Seeking a better minibinder for a PSP1 C-terminal domain

The target is a PSP1 C-terminal domain-containing protein from Planctomycetota.

Target sequence: MTPEMYLVRYGTVPEVARCRSDSGEPYGRGTAVVVQTHRGLQCGTVLERVRPTGDETEFRILRVATEADRTALEQGRQRAEAEFSRWQERIAEWNLHLELIDVEWTLDGAKQILYVLTERGPESTQLALQAAAAGLGLIEVQPVSAEGVIPTRGGGCGSGGCGCGH

Starting binder sequence: NKKEKFIRKLKRLKSKAKNPRFKKILTELIRELKKIPPEEEEDFLERFLEDLEEMEEEYEEEEDDYEKVFAMITFLRILSRLAKRILKR

A model of the two together, with the target as the first chain:
């Protein structure tokens, strides 16, 4: 039986990804779901069912978001808001020329995602390295633009048809 | 001054923008911000933030072309975060 595929909008600075579902349950447009992404667990909204492309994907719909999932999402939002100023202070102390746009915790609280507006990619890498050196846990730095998330995965440009440089 | 900080962030956003519509919106927004007297900055930004939230909701209700809607929702969300940060200081 072929897995169902859906477009899901996920994340605080939102992205859209093709997510597989192995459960056999249909998901309607607008359904709030928990998705396994390349960052961990994030909440998303189903946009539509789509035809499988044959490409492998790590992205999976795990379940319809429960009340516990919604509470965890809200708690993560509150933590991120409380921590925002401290991240801005660290960026300044480390002399990084980045604009922090937003902070997001994965749903399980295992990782922080820092959305940044930057002139250059190396400063995003420097922020991640400085955070790791300071023992601040699992941090992912995600560059963004007016159009949203800028693809930063190594070698990720090759199959998607985007022209990102290395 | 809050207005000038916001304009600086908008110019940075505009310099990286690829979408001509978003560049145009940012240009117009910067122009309008420059006209606001300093004593009206906070009221303007509060109303602007409310307008962004209403626009975002309106676009979420348009379900015909998710690619166009997604791009606009994302752009409005980023503007909202920038404006909100300026106001919270």
């Amino acid at each position: 039986m072929t897995p169902e595929m859906y477009l899901v909008r996920y994340g605080t600075v939102p992205e859209v990804a093709r997510c597989r579902s192995d459960s056999g349950e249909p998901y309607g447009r607008g359904t709030a779901v928990v998705v396994q992404t390349h960052r961990g667990l994030q909440c998303g909204t189903v946009l539509e069912r789509v035809r499988p492309t044959g490409d492998e994907t790590e992205f999976r719909i795990l379940r319809v978001a429960t009340e516990a999932d919604r509470t965890a999402l809200e708690q993560g939002r509150q933590r991120a808001e409380a921590e925002f100023s401290r991240w801005q202070e660290r960026i300044a102390e480390w002399n990084l020329h980045l604009e922090l746009i937003d902070v997001e915790w994965t749903l399980d609280g295992a990782k922080q995602i820092l959305y940044v507006l930057t002139e250059r990619g190396p400063e995003s890498t420097q922020l991640a390295l400085q955070a790791a050196a300071a023992g601040l846990g699992l941090i992912e730095v995600q560059p963004v633009s007016a159009e949203g998330v800028i693809p930063t995965r190594g070698g990720g440009c090759g199959s998607g048809g985007c022209g990102c440089g290395h | 001054n809050k207005k000038e900080k916001f304009i600086r962030k908008l110019k940075r956003l505009k310099s990286k923008a690829k979408n001509p519509r978003f560049k145009k919106i940012l240009t117009e927004l910067i122009r309008e911000l420059k006209k606001i007297p300093p004593e009206e900055e906070e009221d303007f930004l509060e109303r602007f933030l409310e307008d962004l939230e209403e626009m975002e909701e309106e676009y979420e209700e348009e379900e015909d072309d998710y690619e166009k809607v997604f791009a606009m929702i994302t752009f409005l969300r980023i503007l909202s975060r920038l404006a909100k940060r300026i106001l919270k200081r």

All structures and binding effects below are model predictions, and experiments might show otherwise.

Step 1. The starting binder is the baseline. Its Phe22 rests against target Ala146 and Glu147, Thr74 touches target Pro14, and Arg81 forms salt bridges with target Glu81 and Asp102. What does F22A/T74N/R81N do?

Result: Predicted affinity falls sharply, and the binder can no longer be placed reliably. Losing an aromatic ring and two salt bridges together may be responsible.

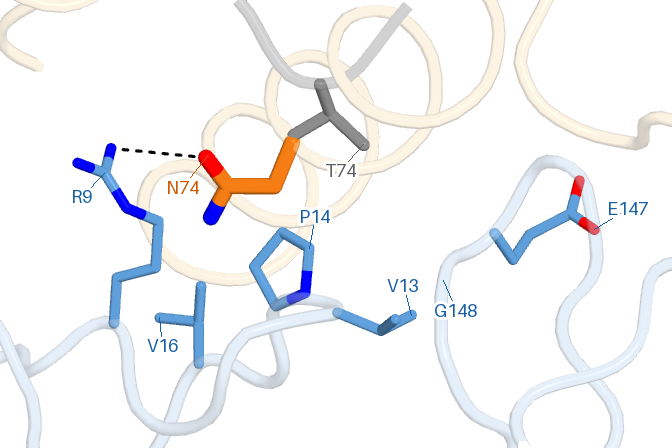
T74N near target Val13 and Pro14, with the old side chain gray, the new one orange and target residues blue. Only one of the repeated predictions is pictured each time, with dashes for its possible hydrogen bonds; a bond that most other predictions lack is treated as absent in the text.

Step 2. Binder Lys9 pairs with target Glu99, and Arg85 lies against target Phe84. How does K9H/R85M compare?

Result: It is predicted to diminish binding. Met85 still touches Phe84, but His9 offers Glu99 a hydrogen bond in place of a salt bridge, and binder Arg12 loses its own bridge to Glu99. Weaker charge pairing is a plausible cause.

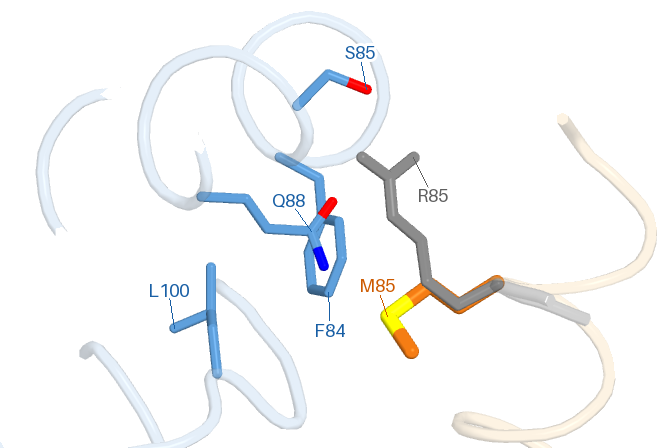
R85M beside target Phe84 and Gln88.

Step 3. Binder Glu63 and Lys88 form salt bridges with target Arg29 and Glu81, respectively, while Phe70 covers target Arg9, Pro14, Glu15 and Val16. What follows from E63D/F70L/K88I?

Result: The variant is predicted to bind far more weakly, and its placement is uncertain. Shortening one charged side chain, removing another and reshaping a packing residue could each contribute.

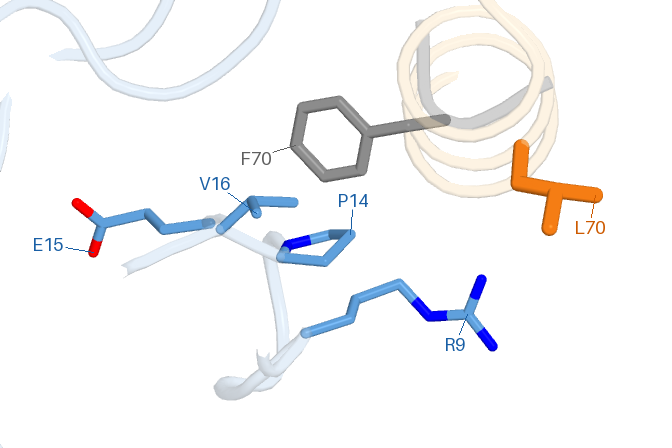
F70L laid onto the earlier pose, with target Arg9, Pro14, Glu15 and Val16.

Step 4. Binder Ala17 only grazes target Ala146 and Glu147, and Ile73 scarcely reaches target Arg9. What is the effect of A17Y/I73Y?

Result: The pair is predicted to destabilize the complex severely, leaving no dependable binding arrangement. Light contact need not mean spare room, and either ring may be too bulky.

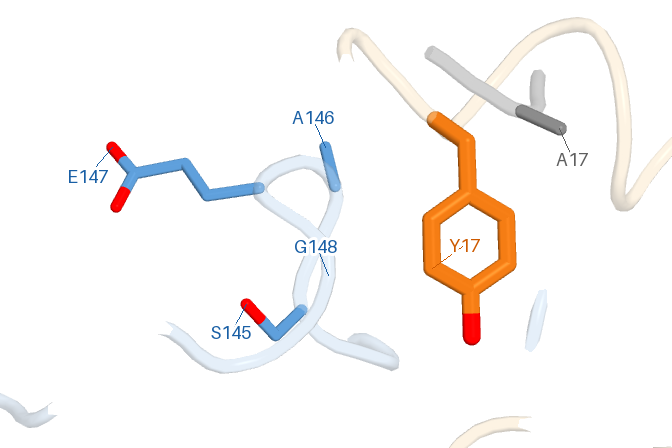
A17Y near target Ala146 and Glu147.

Step 5. Binder Arg12 pairs with target Glu99 and touches target Leu117. Glu63 pairs with target Arg29, and Leu82 meets target Ile101. How does R12Q/E63M/L82G fare?

Result: Predicted affinity drops steeply, with no trustworthy pose to inspect. Besides the two lost charges, glycine removes a hydrophobic side chain and may loosen the binder's fourth helix.

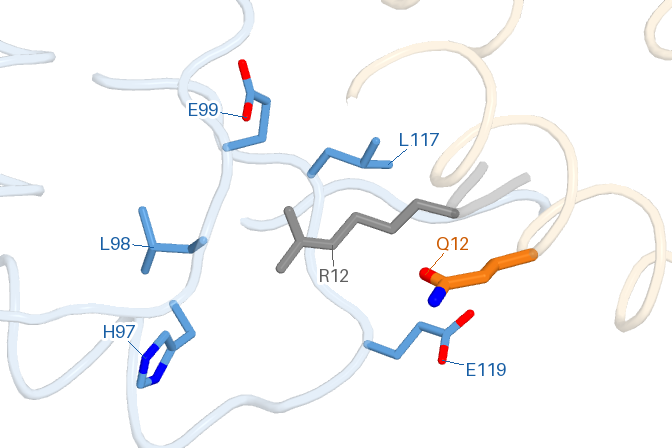
R12Q with target Glu99, Leu117 and Glu119.

Step 6. Binder Asn19 makes a backbone hydrogen bond to target Glu147, while Arg12 pairs with target Glu99 and Arg81 with target Glu81 and Asp102. What about R12Q/N19S/R81E?

Result: This is predicted to diminish binding greatly, and the model cannot settle on a pose. A glutamate at binder position 81 would face two target acids, so repulsion is a likely contributor.

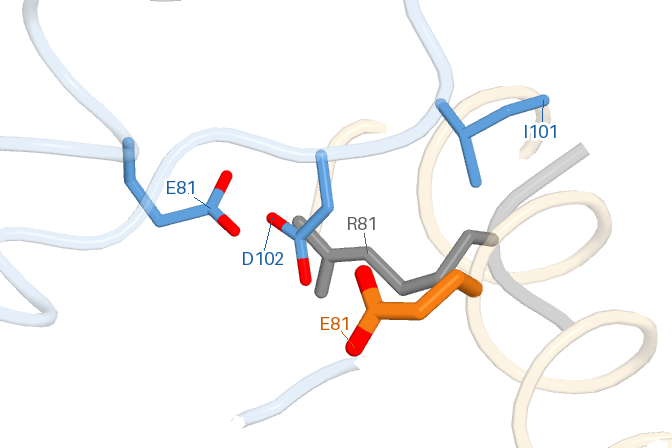
R81E with target Glu81, Ile101 and Asp102.

Step 7. Binder Tyr66 packs against target Leu7, Leu47 and Glu48, and Thr74 against target Pro14. Where does Y66M/T74Y leave the design?

Result: It is predicted to bind more weakly. Tyr74 reaches target Val13 and Ala146 through Gly148, and hydrogen-bonds to the backbone of target Ser145. Met66, however, only brushes target Arg29 and Leu47. The packing lost there may outweigh the additions.

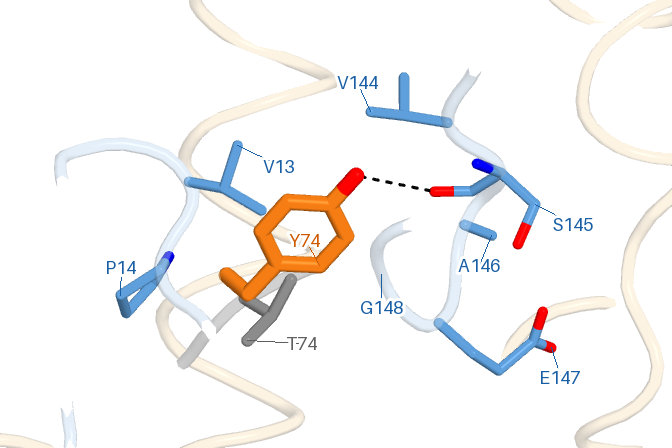
T74Y with target Val13, Pro14 and Val144 through Gly148.

Step 8. Binder Leu13 touches target Leu117, Ser145 and Ala146, while Phe22 touches target Ala146 and Glu147. Does L13Q/F22V change anything?

Result: Predicted affinity is essentially unchanged, and the baseline stays. Val22 makes little contact, but Gln13 keeps Leu117 and hydrogen-bonds to the Ala146 backbone. The binder shifts, gaining packing along its fourth helix and losing contacts from its first, changes that may cancel.

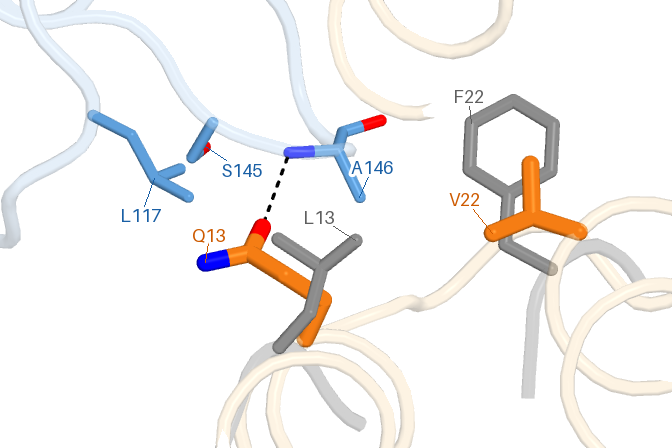
L13Q/F22V with target Leu117, Ser145 and Ala146, the old binder laid onto the new pose.

Step 9. Binder Phe70 spans target Arg9, Pro14, Glu15 and Val16, and Arg85 leans on target Phe84. What happens with F70V/R85N?

Result: The pair is predicted to boost binding greatly and becomes the baseline. Val70 keeps Arg9 and Pro14, while Asn85 hydrogen-bonds to target Gln88 and Glu99. The pose shifts: binder Lys16 gains a salt bridge to target Glu119 and Ala71 reaches target Glu147, although binder Arg12 loses its bridge to Glu99. The compact valine and the new hydrogen bonds may let the helix seat better, but neither substitution is tested alone.

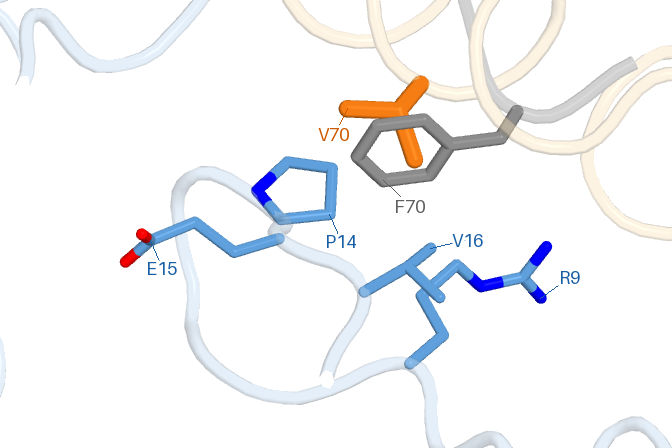
F70V with target Arg9, Pro14, Glu15 and Val16.

Step 10. In this baseline, binder Tyr66 packs on target Leu7, Leu47 and Glu48 and hydrogen-bonds to target Arg29 and Glu48. Ile73 touches target Pro14. How does Y66P/I73L compare?

Result: Predicted affinity rises, and both substitutions are carried forward. Pro66 sits against target Leu7, Val16 and Leu47, while Leu73 touches target Arg9 as well as Pro14. Binder Glu60 also gains a salt bridge to that arginine. Proline is often tolerated near the start of a helix, as here, and its rigid ring may fit this hydrophobic patch better than the flexible methionine of step 7.

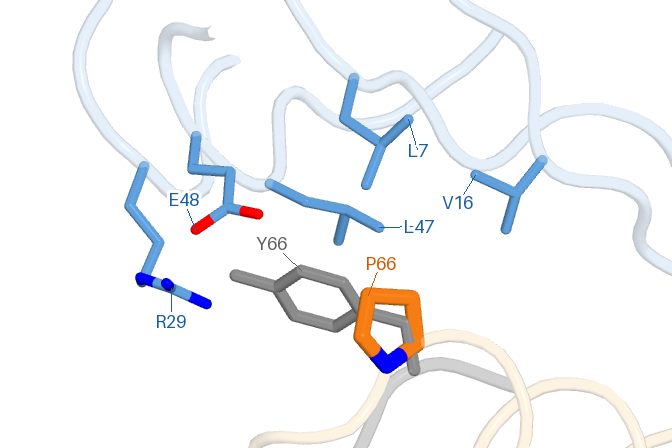
Y66P with target Leu7, Val16, Arg29, Leu47 and Glu48.

Step 11. Binder Asn19 holds target Glu147 through a backbone hydrogen bond, and Phe75 lightly touches target Ala146. Arg81 now packs on target Phe84 and Ile101 and hydrogen-bonds to the latter's backbone. What does N19G/F75P/R81Y do?

Result: The complex is predicted to be strongly destabilized, and no reliable pose emerges. Unlike Pro66, Pro75 falls mid-helix, where it could cause a kink, though the other substitutions may also hurt.

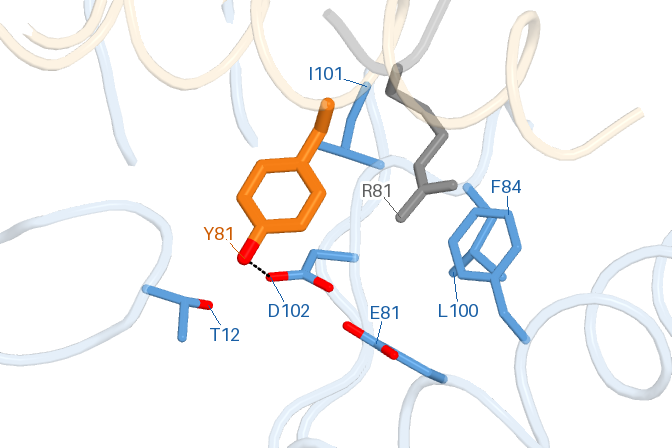
R81Y with target Phe84, Ile101 and Asp102.

Step 12. With binder Asn19 still against target Glu147 and Arg81 against target Phe84 and Ile101, what comes of N19M/R81K?

Result: The variant is predicted to bind more weakly. Met19 preserves the Glu147 contacts. Lys81 keeps the packing but loses the hydrogen bond to Ile101, and binder Arg77 loses its salt bridge to target Asp102. Positive charge alone may not replace arginine's reach and multiple hydrogen-bond donors.

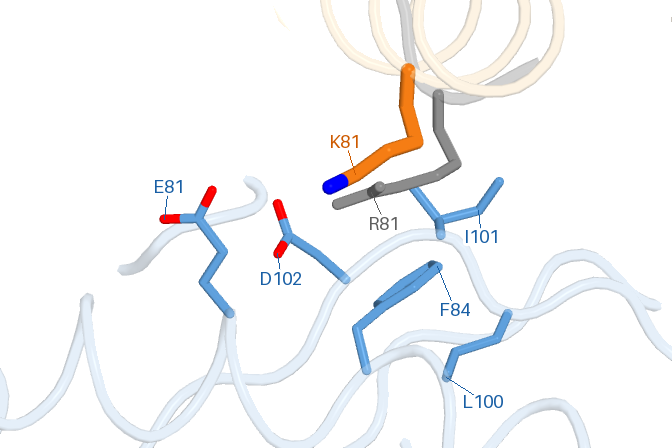
R81K with target Phe84, Ile101 and Asp102.

Step 13. Binder Val70 contacts target Arg9, Pro14 and Glu15, and Asn85 hydrogen-bonds to target Glu99. What is expected of V70L/N85A?

Result: Predicted affinity falls a long way. Leu70 adds target Val16, but binder Pro66 loses Val16 and target Leu47. Ala85 touches target Phe84 and has no side-chain hydrogen bond to offer. Together with step 9, this suggests that valine at 70, asparagine at 85, or both matter considerably.

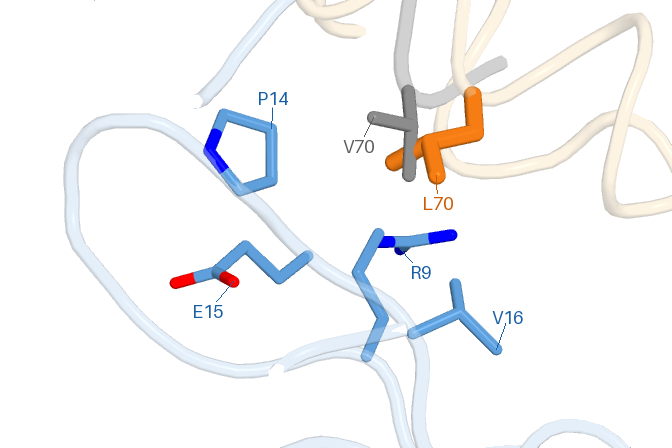
V70L with target Arg9, Pro14, Glu15 and Val16.

Step 14. Binder Lys9 pairs with target Glu99 and Arg77 with target Asp102, while Glu62 has no lasting target contact. How does K9R/E62I/R77K fare?

Result: It is predicted to bind more tightly and becomes the baseline. Both salt bridges survive, and Lys77 also packs against target Thr12, Val13, Ile101 and Asp102. Binder Ile62 makes a backbone hydrogen bond to target Arg29, and binder Glu63 pairs with that arginine. The gain may come from lysine's snug fit, a better-placed loop, or both.

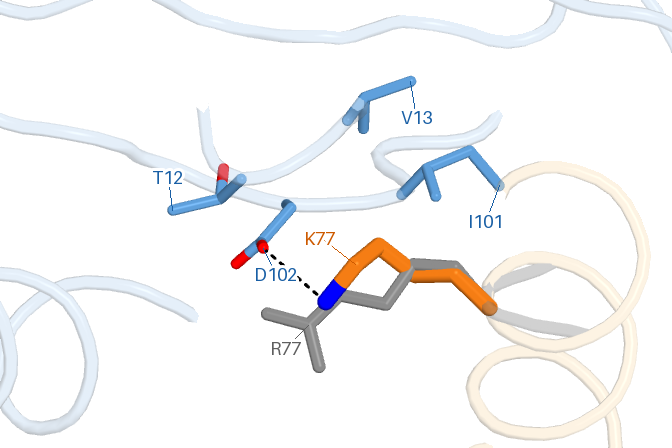
R77K with target Thr12, Val13, Ile101 and Asp102.

Step 15. Binder Lys18 makes a backbone hydrogen bond to target Glu147, and Leu73 rests on target Arg9 and Pro14. What follows from K18E/L73R?

Result: These substitutions are predicted to diminish binding. Glu18 retains the backbone bond, but Arg73 brings a positive charge close to target Arg9. Binder Glu60 and Ile62 lose their backbone bonds to the target. Repulsion probably contributes, and Glu18 near the acidic Glu147 could add to it.

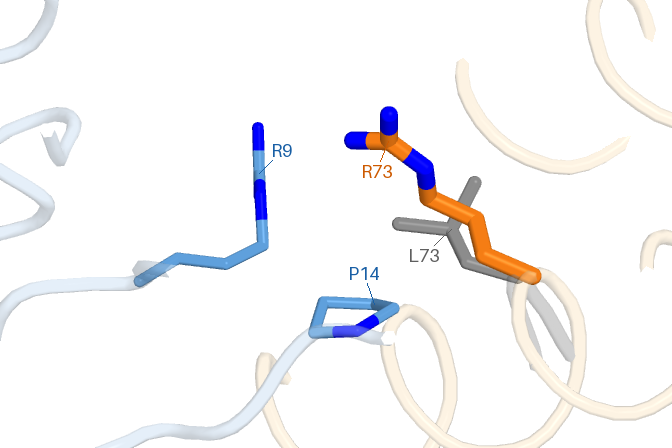
L73R with target Arg9 and Pro14.

Step 16. Binder Glu63 forms a salt bridge with target Arg29, and Thr74 now touches target Val13 and Gly148. What is the effect of E63R/T74F?

Result: Predicted affinity holds about level, so neither is kept. Phe74 extends the packing to target Val144, Glu147 and Val149, while Arg63 sits against the like-charged Arg29. A gain and a penalty might offset each other, or both effects might be small.

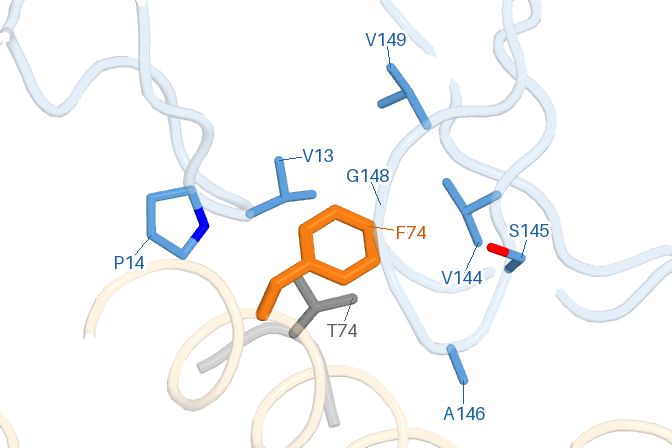
T74F with target Val13, Val144, Gly148 and Val149.

Step 17. Binder Glu60 makes a backbone hydrogen bond to target Arg9, Glu67 skims target Val16 and Cys164, and Thr74 meets target Val13 and Gly148. How does E60K/E67V/T74F compare?

Result: The complex is predicted to be about as stable as the baseline, which stands. Phe74 again packs broadly and Val67 contacts Val16, but Lys60 only grazes target Arg9 and Arg29. In both Phe74 variants, binder Ala71 loses target Glu147 and Pro66 loses Val16, so the ring may simply trade one set of contacts for another.

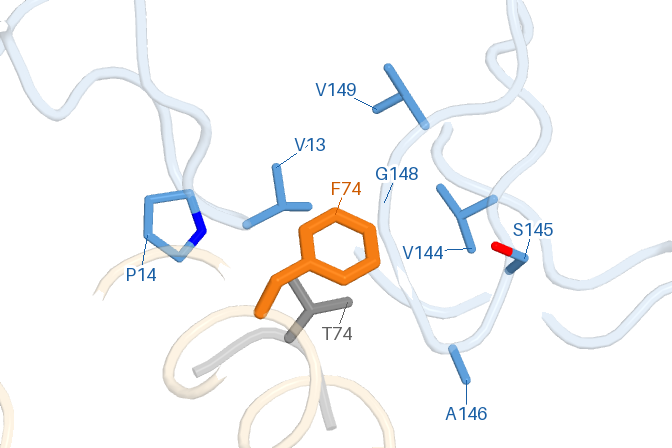
T74F with target Val13, Pro14 and Val144 through Ala146.

The best design overall comes from step 14 and carries K9R/E62I/Y66P/F70V/I73L/R77K/R85N. It is predicted to bind far more tightly than the starting binder, with a confidently modelled interface.

Final binder sequence: NKKEKFIRRLKRLKSKAKNPRFKKILTELIRELKKIPPEEEEDFLERFLEDLEEMEEEYEEIEDDPEKVVAMLTFLKILSRLAKNILKR

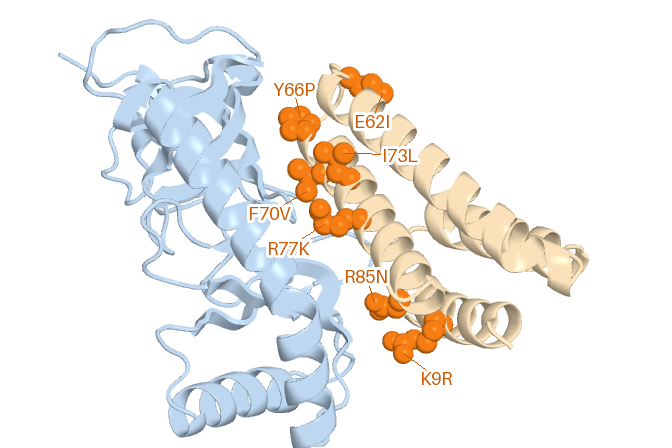
The whole final complex, with the target pale blue, the binder pale orange and side chains that differ from the start as orange spheres.

Although the substitutions all come in groups, the predictions favor a recognizable pattern. The binder's fourth helix carries much of the interface. It presents compact nonpolar side chains, Pro66, Val70 and Leu73, to target Leu7, Arg9, Pro14, Val16 and Leu47. Farther along, the favored residues are Lys77 for target Asp102, hydrophobic Ile78 for target Ile101 and Leu117, Arg81 for the Ile101 backbone, and Asn85 for hydrogen bonds to target Gln88 and Glu99.

Around that helix, the best design sets binder Arg9 and Arg12 against target Glu99 and Glu119, and binder Glu63 against target Arg29. Binder residues 18 and 19 hold target Glu147 through backbone bonds. Binder positions 13, 22, 63 and 74 show some latitude.

The predictions argue against leucine at binder position 70, tyrosine or arginine at 73, and nonpolar residues at 85. They also disfavor replacing binder Arg81 or putting proline or glycine within the body of the fourth helix. Added bulk and extra contacts do not by themselves raise predicted affinity.